Scientist: The target is KAT8 regulatory NSL complex subunit 2 from Cajanus cajan, possibly just one domain of it: MRRFHNLKRLSKCYRHLYWALMEHFKTLYTHYSLNPFKLLTCAFLGCNFHPMPLTSFCHLHILSDSTQMLYKPCNYVIKGAQAGPITCGKPILRSTVPALCIAHSQKAQKHLTRALKRNSLNICSTKVKLWL

The starting binder is a nanobody: QVQLVESGGGLVQPGGSLRLSCAASGFPIEYAQINWYRQVPGQGLEWVTSIGAYDTEFYADSVKGRFTVSRDNPKSTVSLQMNSLKPEDTGVYYCMAIITYYDRTKHWGQGTQVTVSS

This is the structural model for those sequences.
């Protein structure tokens, strides 16, 4: 009984904090949207895309912004020619795990699936030989 | 403006060590792939080592176990520790960065001379 009432009180407190945070975000976004000094194009040399909110860089060049904390590069290693390895580097959300873009995440899953099927077939073949 | 500056080259005896530095400016080094190449006299550029955005280290077979690459994000530097140096390691060492996925422009430093000789 007392433990249940404490959880309800804690839930109300978190809801109030959530709404307070949302009001602050709405205020910040409104001031950003009304800023007359907002860049019309991406700050990357030669880029004509519009900047993302709260940055001077577009979604293609967001990793050039040293102050942003939302994005990180795709860590997929593209096997290059004799000039050494190359990583993909496509911007992805920092929360993404594993640190792979959608295309390379699918490619890595296909490789894993093929490896598991190969191992399963090998195990099955081994069991048949053992019984025969 | 993107700029890379190598330093730490010099003359060293076989079996000796050197530590090269690549100082980067104009981009966040944390997210870049930084690469070391060398120009050996009479040959083209040879890839030596790379360090990726997540500190993944790559080494050419000729330098594995002897060279170590590392990154210091607060100082915006990449270091190459070269141990057990051989005369074959002589050359001009360059750092190179690829910064953005959508513009694969290679940004090169000016190079630093490493000479391994008795």
């Amino acid at each position: 009984m007392r433990r249940f009432h404490n959880l309800k009180r804690l839930s109300k407190c978190y809801r109030h904090l959530y709404w307070a945070l949302m009001e602050h975000f709405k205020t910040l976004y409104t001031h950003y949207s009304l800023n007359p000094f907002k860049l019309l194009t991406c700050a990357f040399l030669g880029c004509n895309f519009h900047p993302m909110p709260l940055t001077s860089f577009c979604h293609l060049h967001i990793l050039s912004d040293s102050t942003q904390m939302l994005y990180k590069p795709c860590n997929y290693v593209i096997k290059g020619a004799q000039a050494g390895p190359i990583t993909c580097g496509k911007p992805i959300l920092r929360s993404t795990v594993p640190a792979l873009c959608i295309a390379h995440s699918q490619k890595a899953q296909k490789h894993l699936t093929r490896a598991l099927k190969r191992n399963s077939l090998n195990i099955c073949s081994t069991k048949v030989k053992l019984w025969l | 403006q993107v700029q890379l500056v190598e330093s730490g080259g010099g003359l060293v005896q076989p079996g000796g060590s050197l530590r090269l530095s690549c100082a980067a400016s104009g981009f966040p080094i944390e997210y870049a792939q930084i690469n070391w190449y060398r120009q050996v006299p009479g040959q083209g550029l040879e890839w030596v080592t790379s360090i990726g955005a997540y500190d993944t280290e790559f080494y050419a077979d000729s330098v594995k176990g002897r060279f170590t690459v590392s990154r210091d994000n607060p100082k915006s530097t990449v270091s190459l520790q070269m141990n057990s140096l051989k005369p074959e390691d002589t050359g001009v060492y360059y750092c190179m960065a690829i910064i953005t996925y959508y513009d694969r422009t290679k940004h090169w430093g000016q190079g630093t001379q490493v000479t391994v000789s008795s």

How does it sit?

Colleague: The structures and the changes in binding all come from computation, not from laboratory measurement. Numbering is sequential along each chain, without an antibody scheme.

In CDR1, Y31 lies against target L63 and P73, while Q33 hydrogen-bonds to target P85 and T87. Framework Y37 and W47 and CDR2's F58 cover the target loop from A83 to P85, and CDR2's Y54 meets target K72, P73 and N75. In CDR3, Y101 and Y102 span target C88 to P91 and reach L60.

Scientist: What happens with P28A+F58L+Y101P+Y102W?

Colleague: Predicted binding is greatly reduced, so the start remains the running best. No reliable pose emerges, leaving the new contacts unknown. Proline might distort CDR3 where Y101 lay along target C88 to K90, but the changes can't be separated.

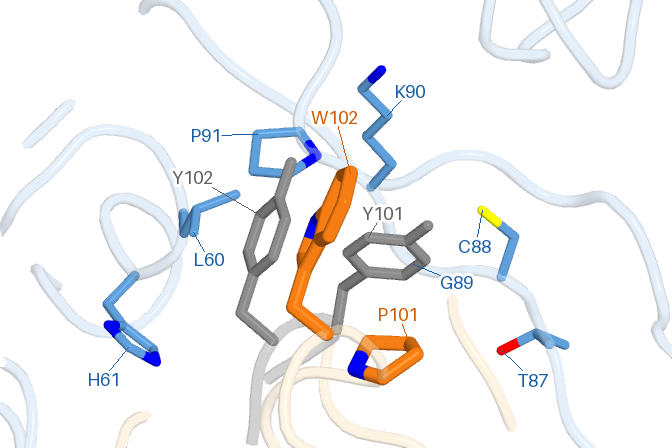
Y101P+Y102W near target L60 and C88 to P91, with old side chains gray, new ones orange and target residues blue. Only one of the repeated predictions is pictured each time, with dashes for its possible hydrogen bonds; the text goes by what most predictions agree on, which may be fewer bonds.

Scientist: And E30R, in CDR1?

Colleague: It is predicted to bind more tightly and becomes the running best. Neither side chain touches the target consistently, so contacts don't explain the gain.

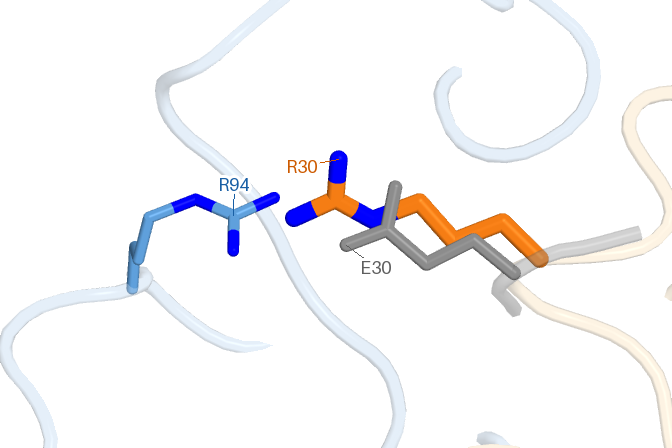
E30R with target R94.

Scientist: What does Y31E do?

Colleague: It is predicted to weaken binding. Tyrosine rested on target L63 and P73 and hydrogen-bonded to R94 and the Q68 backbone. Glutamate keeps P73 and forms a salt bridge with R94, which apparently doesn't repay the loss of L63 and Q68.

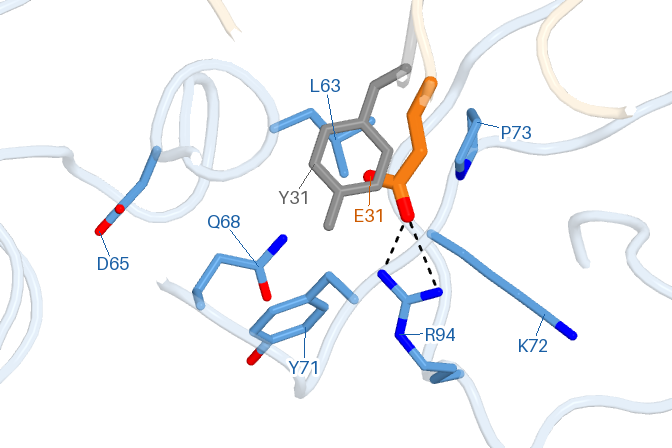
Y31E among target L63, Q68, P73 and R94.

Scientist: How about Y31W+F58P+Y101S?

Colleague: Predicted binding is reduced. Binder W31 keeps the packing but loses tyrosine's hydrogen bonds, and P58 gives up target V77. Binder S101 bonds to the backbone of target G89 and K90 while covering less surface. Any of these losses could matter.

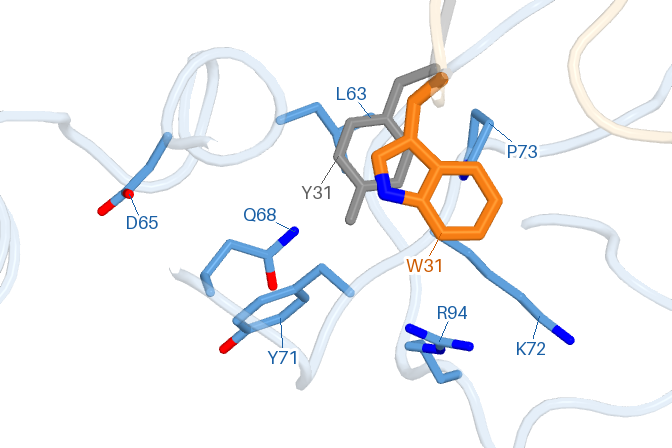
Y31W beside target L63, K72, P73 and R94.

Scientist: What about G52A, in CDR2?

Colleague: Predicted binding is essentially unchanged, and glycine stays. The added methyl grazes target T87, and binder I98 picks up target I86, with no evident benefit.

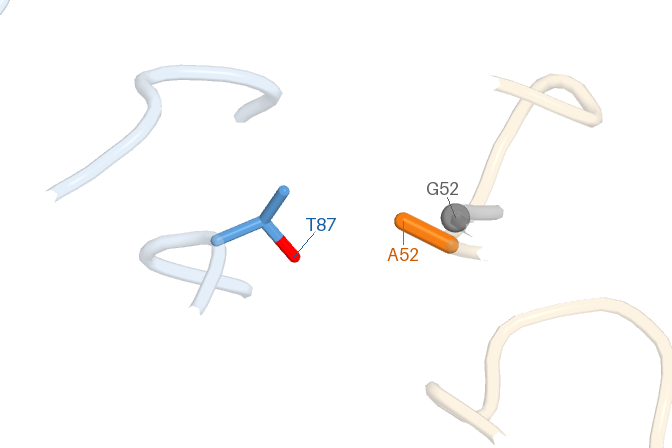
G52A next to target T87.

Scientist: And Y31L+S50T+Y54I+I99M?

Colleague: This mutant is predicted to bind more weakly. The pose shifts, with binder T50 settling against target P85 and binder M99 making no lasting contact. The aliphatic replacements at 31 and 54 keep some packing but lose the hydrogen bonds to target Q68, R94 and P73, a plausible cost.

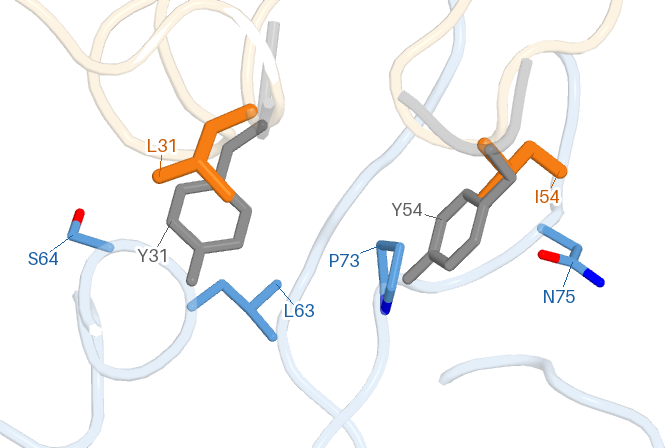
Y31L+Y54I near target L63, S64, P73 and N75, with the old binder superimposed on the new pose.

Scientist: How does Y31S+Y54W+Y101I+Y102A fare?

Colleague: It is predicted to bind far more weakly. Interface tyrosines disappear from all three CDRs, which may remove too much packing, though the mutant can't be placed reliably enough to tell.

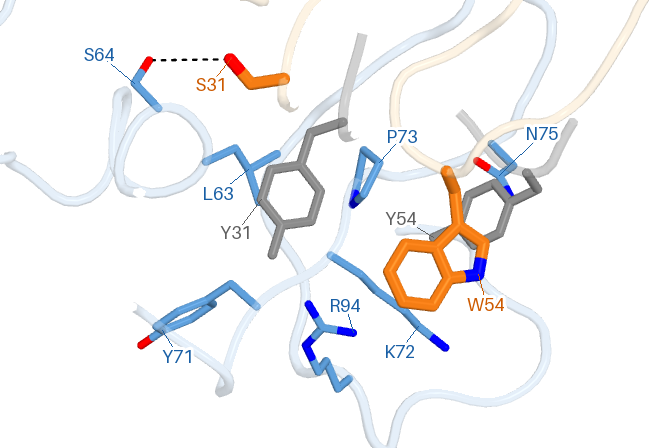
Y54W+Y31S around target L63, P73, N75 and R94.

Scientist: What of Q33A+T56D+Y101L+Y102A?

Colleague: Predicted binding is sharply reduced, again with an uncertain pose. Alanine can reproduce neither the side-chain hydrogen bonding of binder Q33 nor the reach of Y102 to target L60 and P91, so both are suspects.

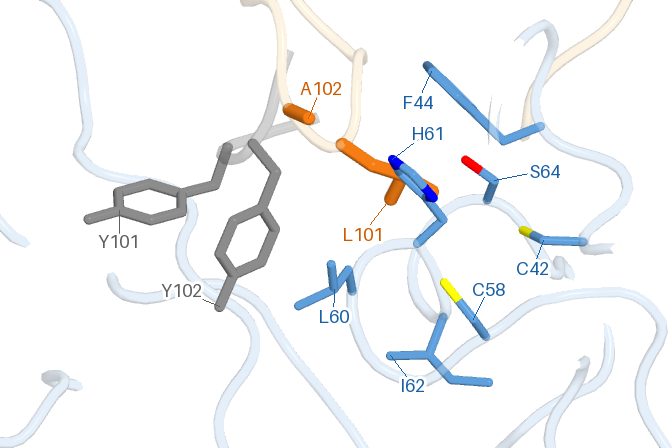
Y101L+Y102A near target F44, L60 and H61, with the mutant superimposed on the earlier pose.

Scientist: And T56L alone?

Colleague: It is predicted to weaken binding, so the running best still carries only E30R. This CDR2 threonine had no stable contact, whereas leucine brushes target N75 and some packing appears elsewhere. The contacts leave the loss unexplained.

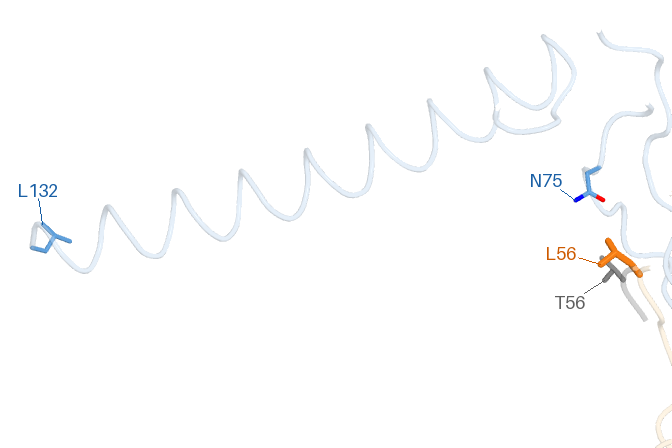
T56L with target N75 and L132.

Scientist: What does P28T+A53G+Y54G do?

Colleague: Predicted binding is improved, and all three join the running best. Binder T28 keeps target S64 but loses S66, and G54 gives up the ring's packing and the bond to target P73. Meanwhile binder Q33 and I98 gain target I86, and F58 gains target T87. A slimmer CDR2 may let that target loop sit closer, but no change is isolated.

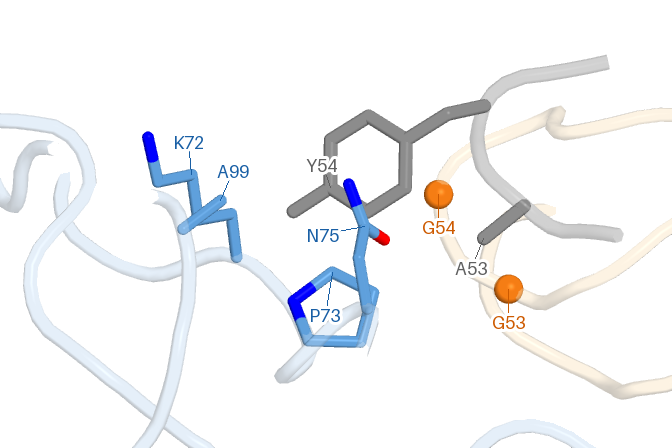
Y54G+A53G near target K72, P73, N75 and A99.

Scientist: How does G52A behave on this background?

Colleague: Predicted binding stays about the same, so it isn't kept. Alanine sits more fully against target T87 than glycine did, and binder R104 bonds to that residue's backbone, but binder Q33 loses target I86. These may cancel.

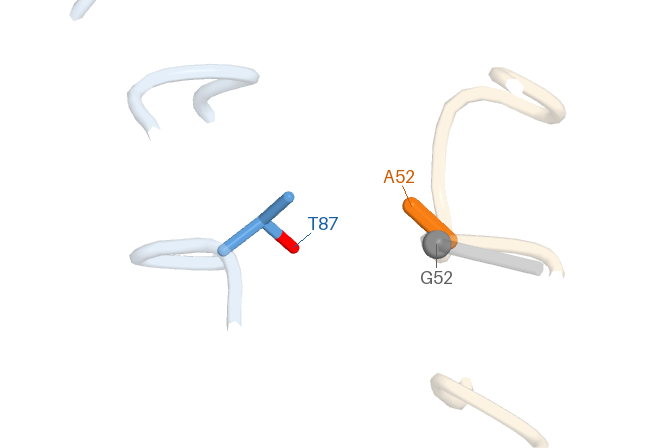
G52A beside target T87.

Scientist: And Y31D+G54Y+Y102F?

Colleague: Together they are predicted to weaken binding greatly. Binder D31 loses the hydrogen bond to target R94, and F102 keeps target L60 but loses P91. The restored binder Y54 engages target K72 and A99 without regaining its P73 bond. Placing aspartate's charge against nonpolar target L63 and P73 may be part of the cost.

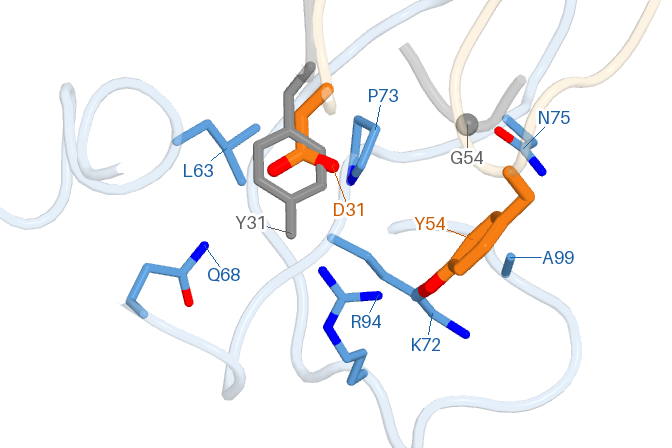
Y31D+G54Y among target L63, K72, P73, R94 and A99.

Scientist: What about G53R?

Colleague: That mutant is predicted to bind more weakly. Where glycine hardly made contact, arginine presses on target P73 and G89, and its backbone bonds to T87. However, binder R30, I98 and R104 lose contacts with target S66, I86 and C88, respectively, suggesting that the bulk disturbs the wider fit.

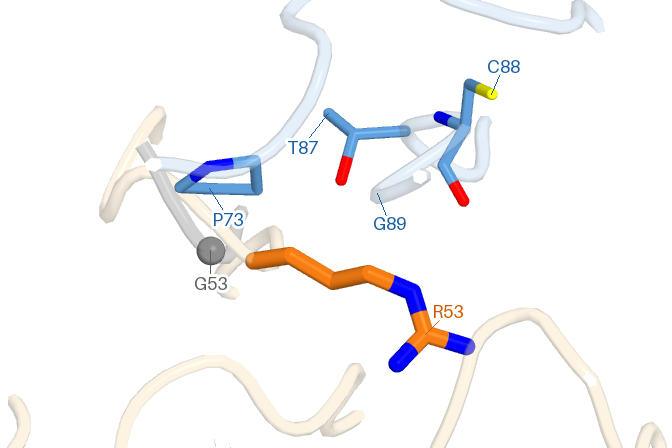
G53R by target P73 and T87 to G89.

Scientist: And Y31L+G54F+Y101F+Y102N?

Colleague: Predicted binding is much reduced. Both phenylalanines find packing partners, but binder L31 loses target P73 and R94. Binder N102 only skims target L60 and H61, where tyrosine lay against L60 and P91. The losses seem to outweigh the gains.

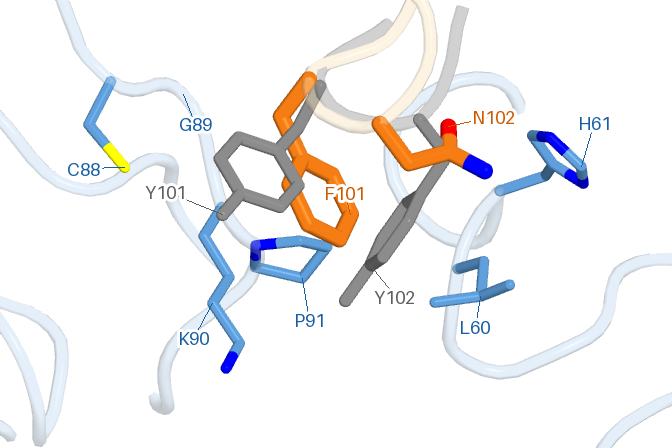
Y101F+Y102N near target L60, H61 and C88 to P91.

Scientist: What does T100Q do in CDR3?

Colleague: It leaves predicted binding about level, and threonine stays. Glutamine retains target F44 and H61 and adds a hydrogen bond to S64, which may merely replace one with water.

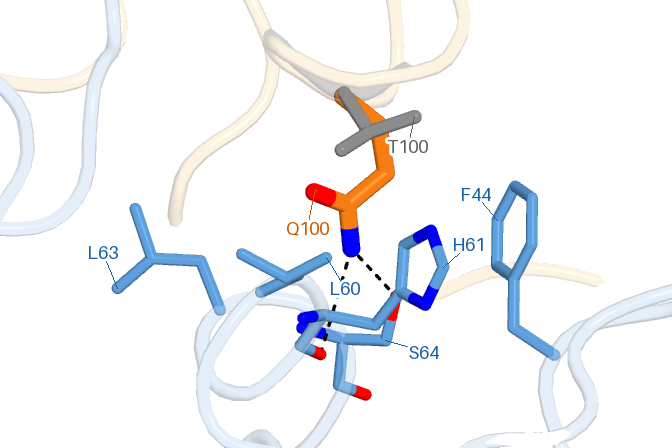
T100Q with target F44, H61 and S64.

Scientist: How about Q33W?

Colleague: It is predicted to weaken binding. Tryptophan spreads over target P85 to T87 and still bonds to T87, but loses glutamine's bond to the P85 backbone. Binder R30 and I98 lose contacts too. A slender polar side chain seems better suited to this stretch of backbone.

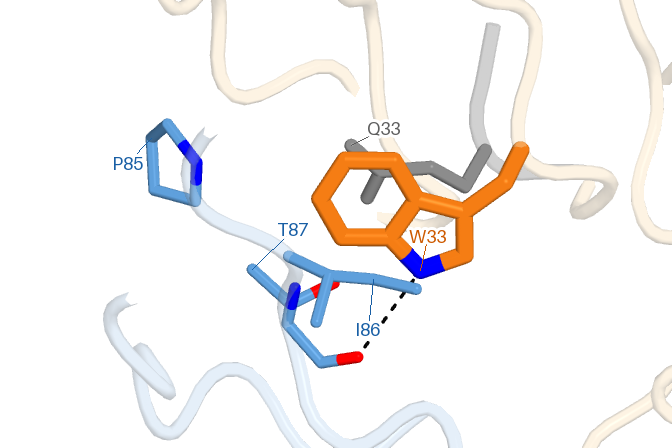
Q33W alongside target P85, I86 and T87.

Scientist: And Y31G+S50T+T56P?

Colleague: This one is predicted to bind much more weakly. Binder T50 stays marginal at target P85, and P56 leans on target N75. Binder G31 loses target L63 and R94 and scarcely reaches P73, making the missing ring a likely, though unproven, cause.

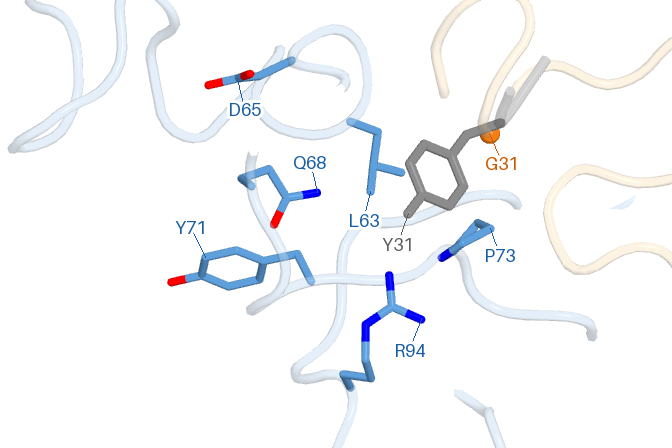
Y31G among target L63, P73 and R94.

Scientist: What happens with A32T+G52A+G54R+Y101W?

Colleague: These changes are predicted to strengthen binding, and all enter the running best. Binder W101 leaves target C88, keeps G89 and K90, adds L60 and P91, and hydrogen-bonds to the L60 backbone. Its neighbour Y102 now bonds to target H61. Binder R54 extends along target K72, P73, N75 and A99, despite K72's like charge. Binder T32 makes no regular contact and A52 very little, so the larger side chains are plausible contributors, but neither is tested alone.

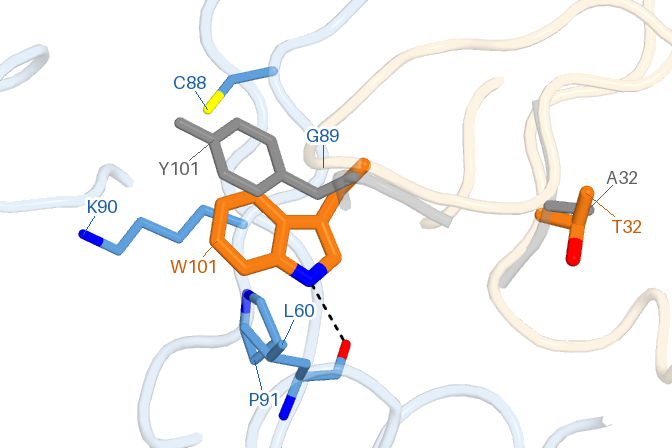
Y101W+A32T with target L60 and C88 to P91.

Scientist: Which design is best overall?

Colleague: That one, carrying P28T+E30R+A32T+G52A+A53G+Y54R+Y101W relative to the start. Its predicted binding is greatly improved, and its interface is modelled with confidence. The sequence is: QVQLVESGGGLVQPGGSLRLSCAASGFTIRYTQINWYRQVPGQGLEWVTSIAGRDTEFYADSVKGRFTVSRDNPKSTVSLQMNSLKPEDTGVYYCMAIITWYDRTKHWGQGTQVTVSS

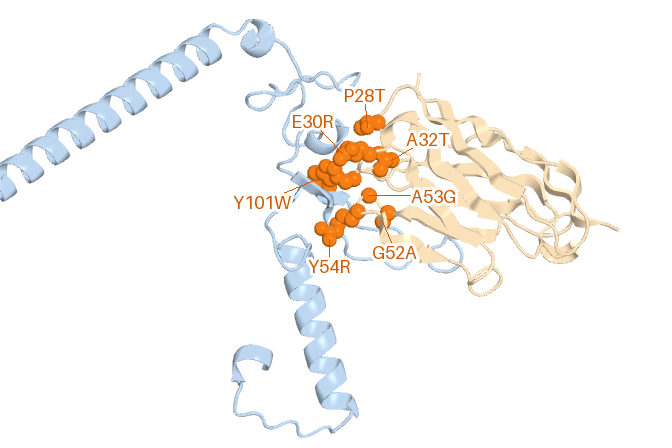
The whole final complex, with the target pale blue, the binder pale orange and side chains that differ from the start as orange spheres.

Scientist: So what does this target want from a binder?

Colleague: The predictions favor aromatic packing combined with hydrogen bonds to the target's backbone. That means binder Y31 against target L63 and P73, and Q33 bonding to target P85 and T87. Binder Y37, W47 and F58 cover the target loop from A83 to T87, though the first two are never varied. In CDR3, they favor a large aromatic at 101, tryptophan in the best design, beside Y102. They prefer arginine to glutamate at binder 30, for unclear reasons, and a small residue at 53. Position 54 accepts glycine or arginine in the combinations seen.

The changes to avoid are Y31E, Q33W, G53R and T56L, each predicted to weaken binding alone. Every mutant replacing binder Y31 or Y102 also fares worse, although Y102 never changes by itself. Added contacts don't reliably improve predicted binding, especially when existing ones are lost in exchange.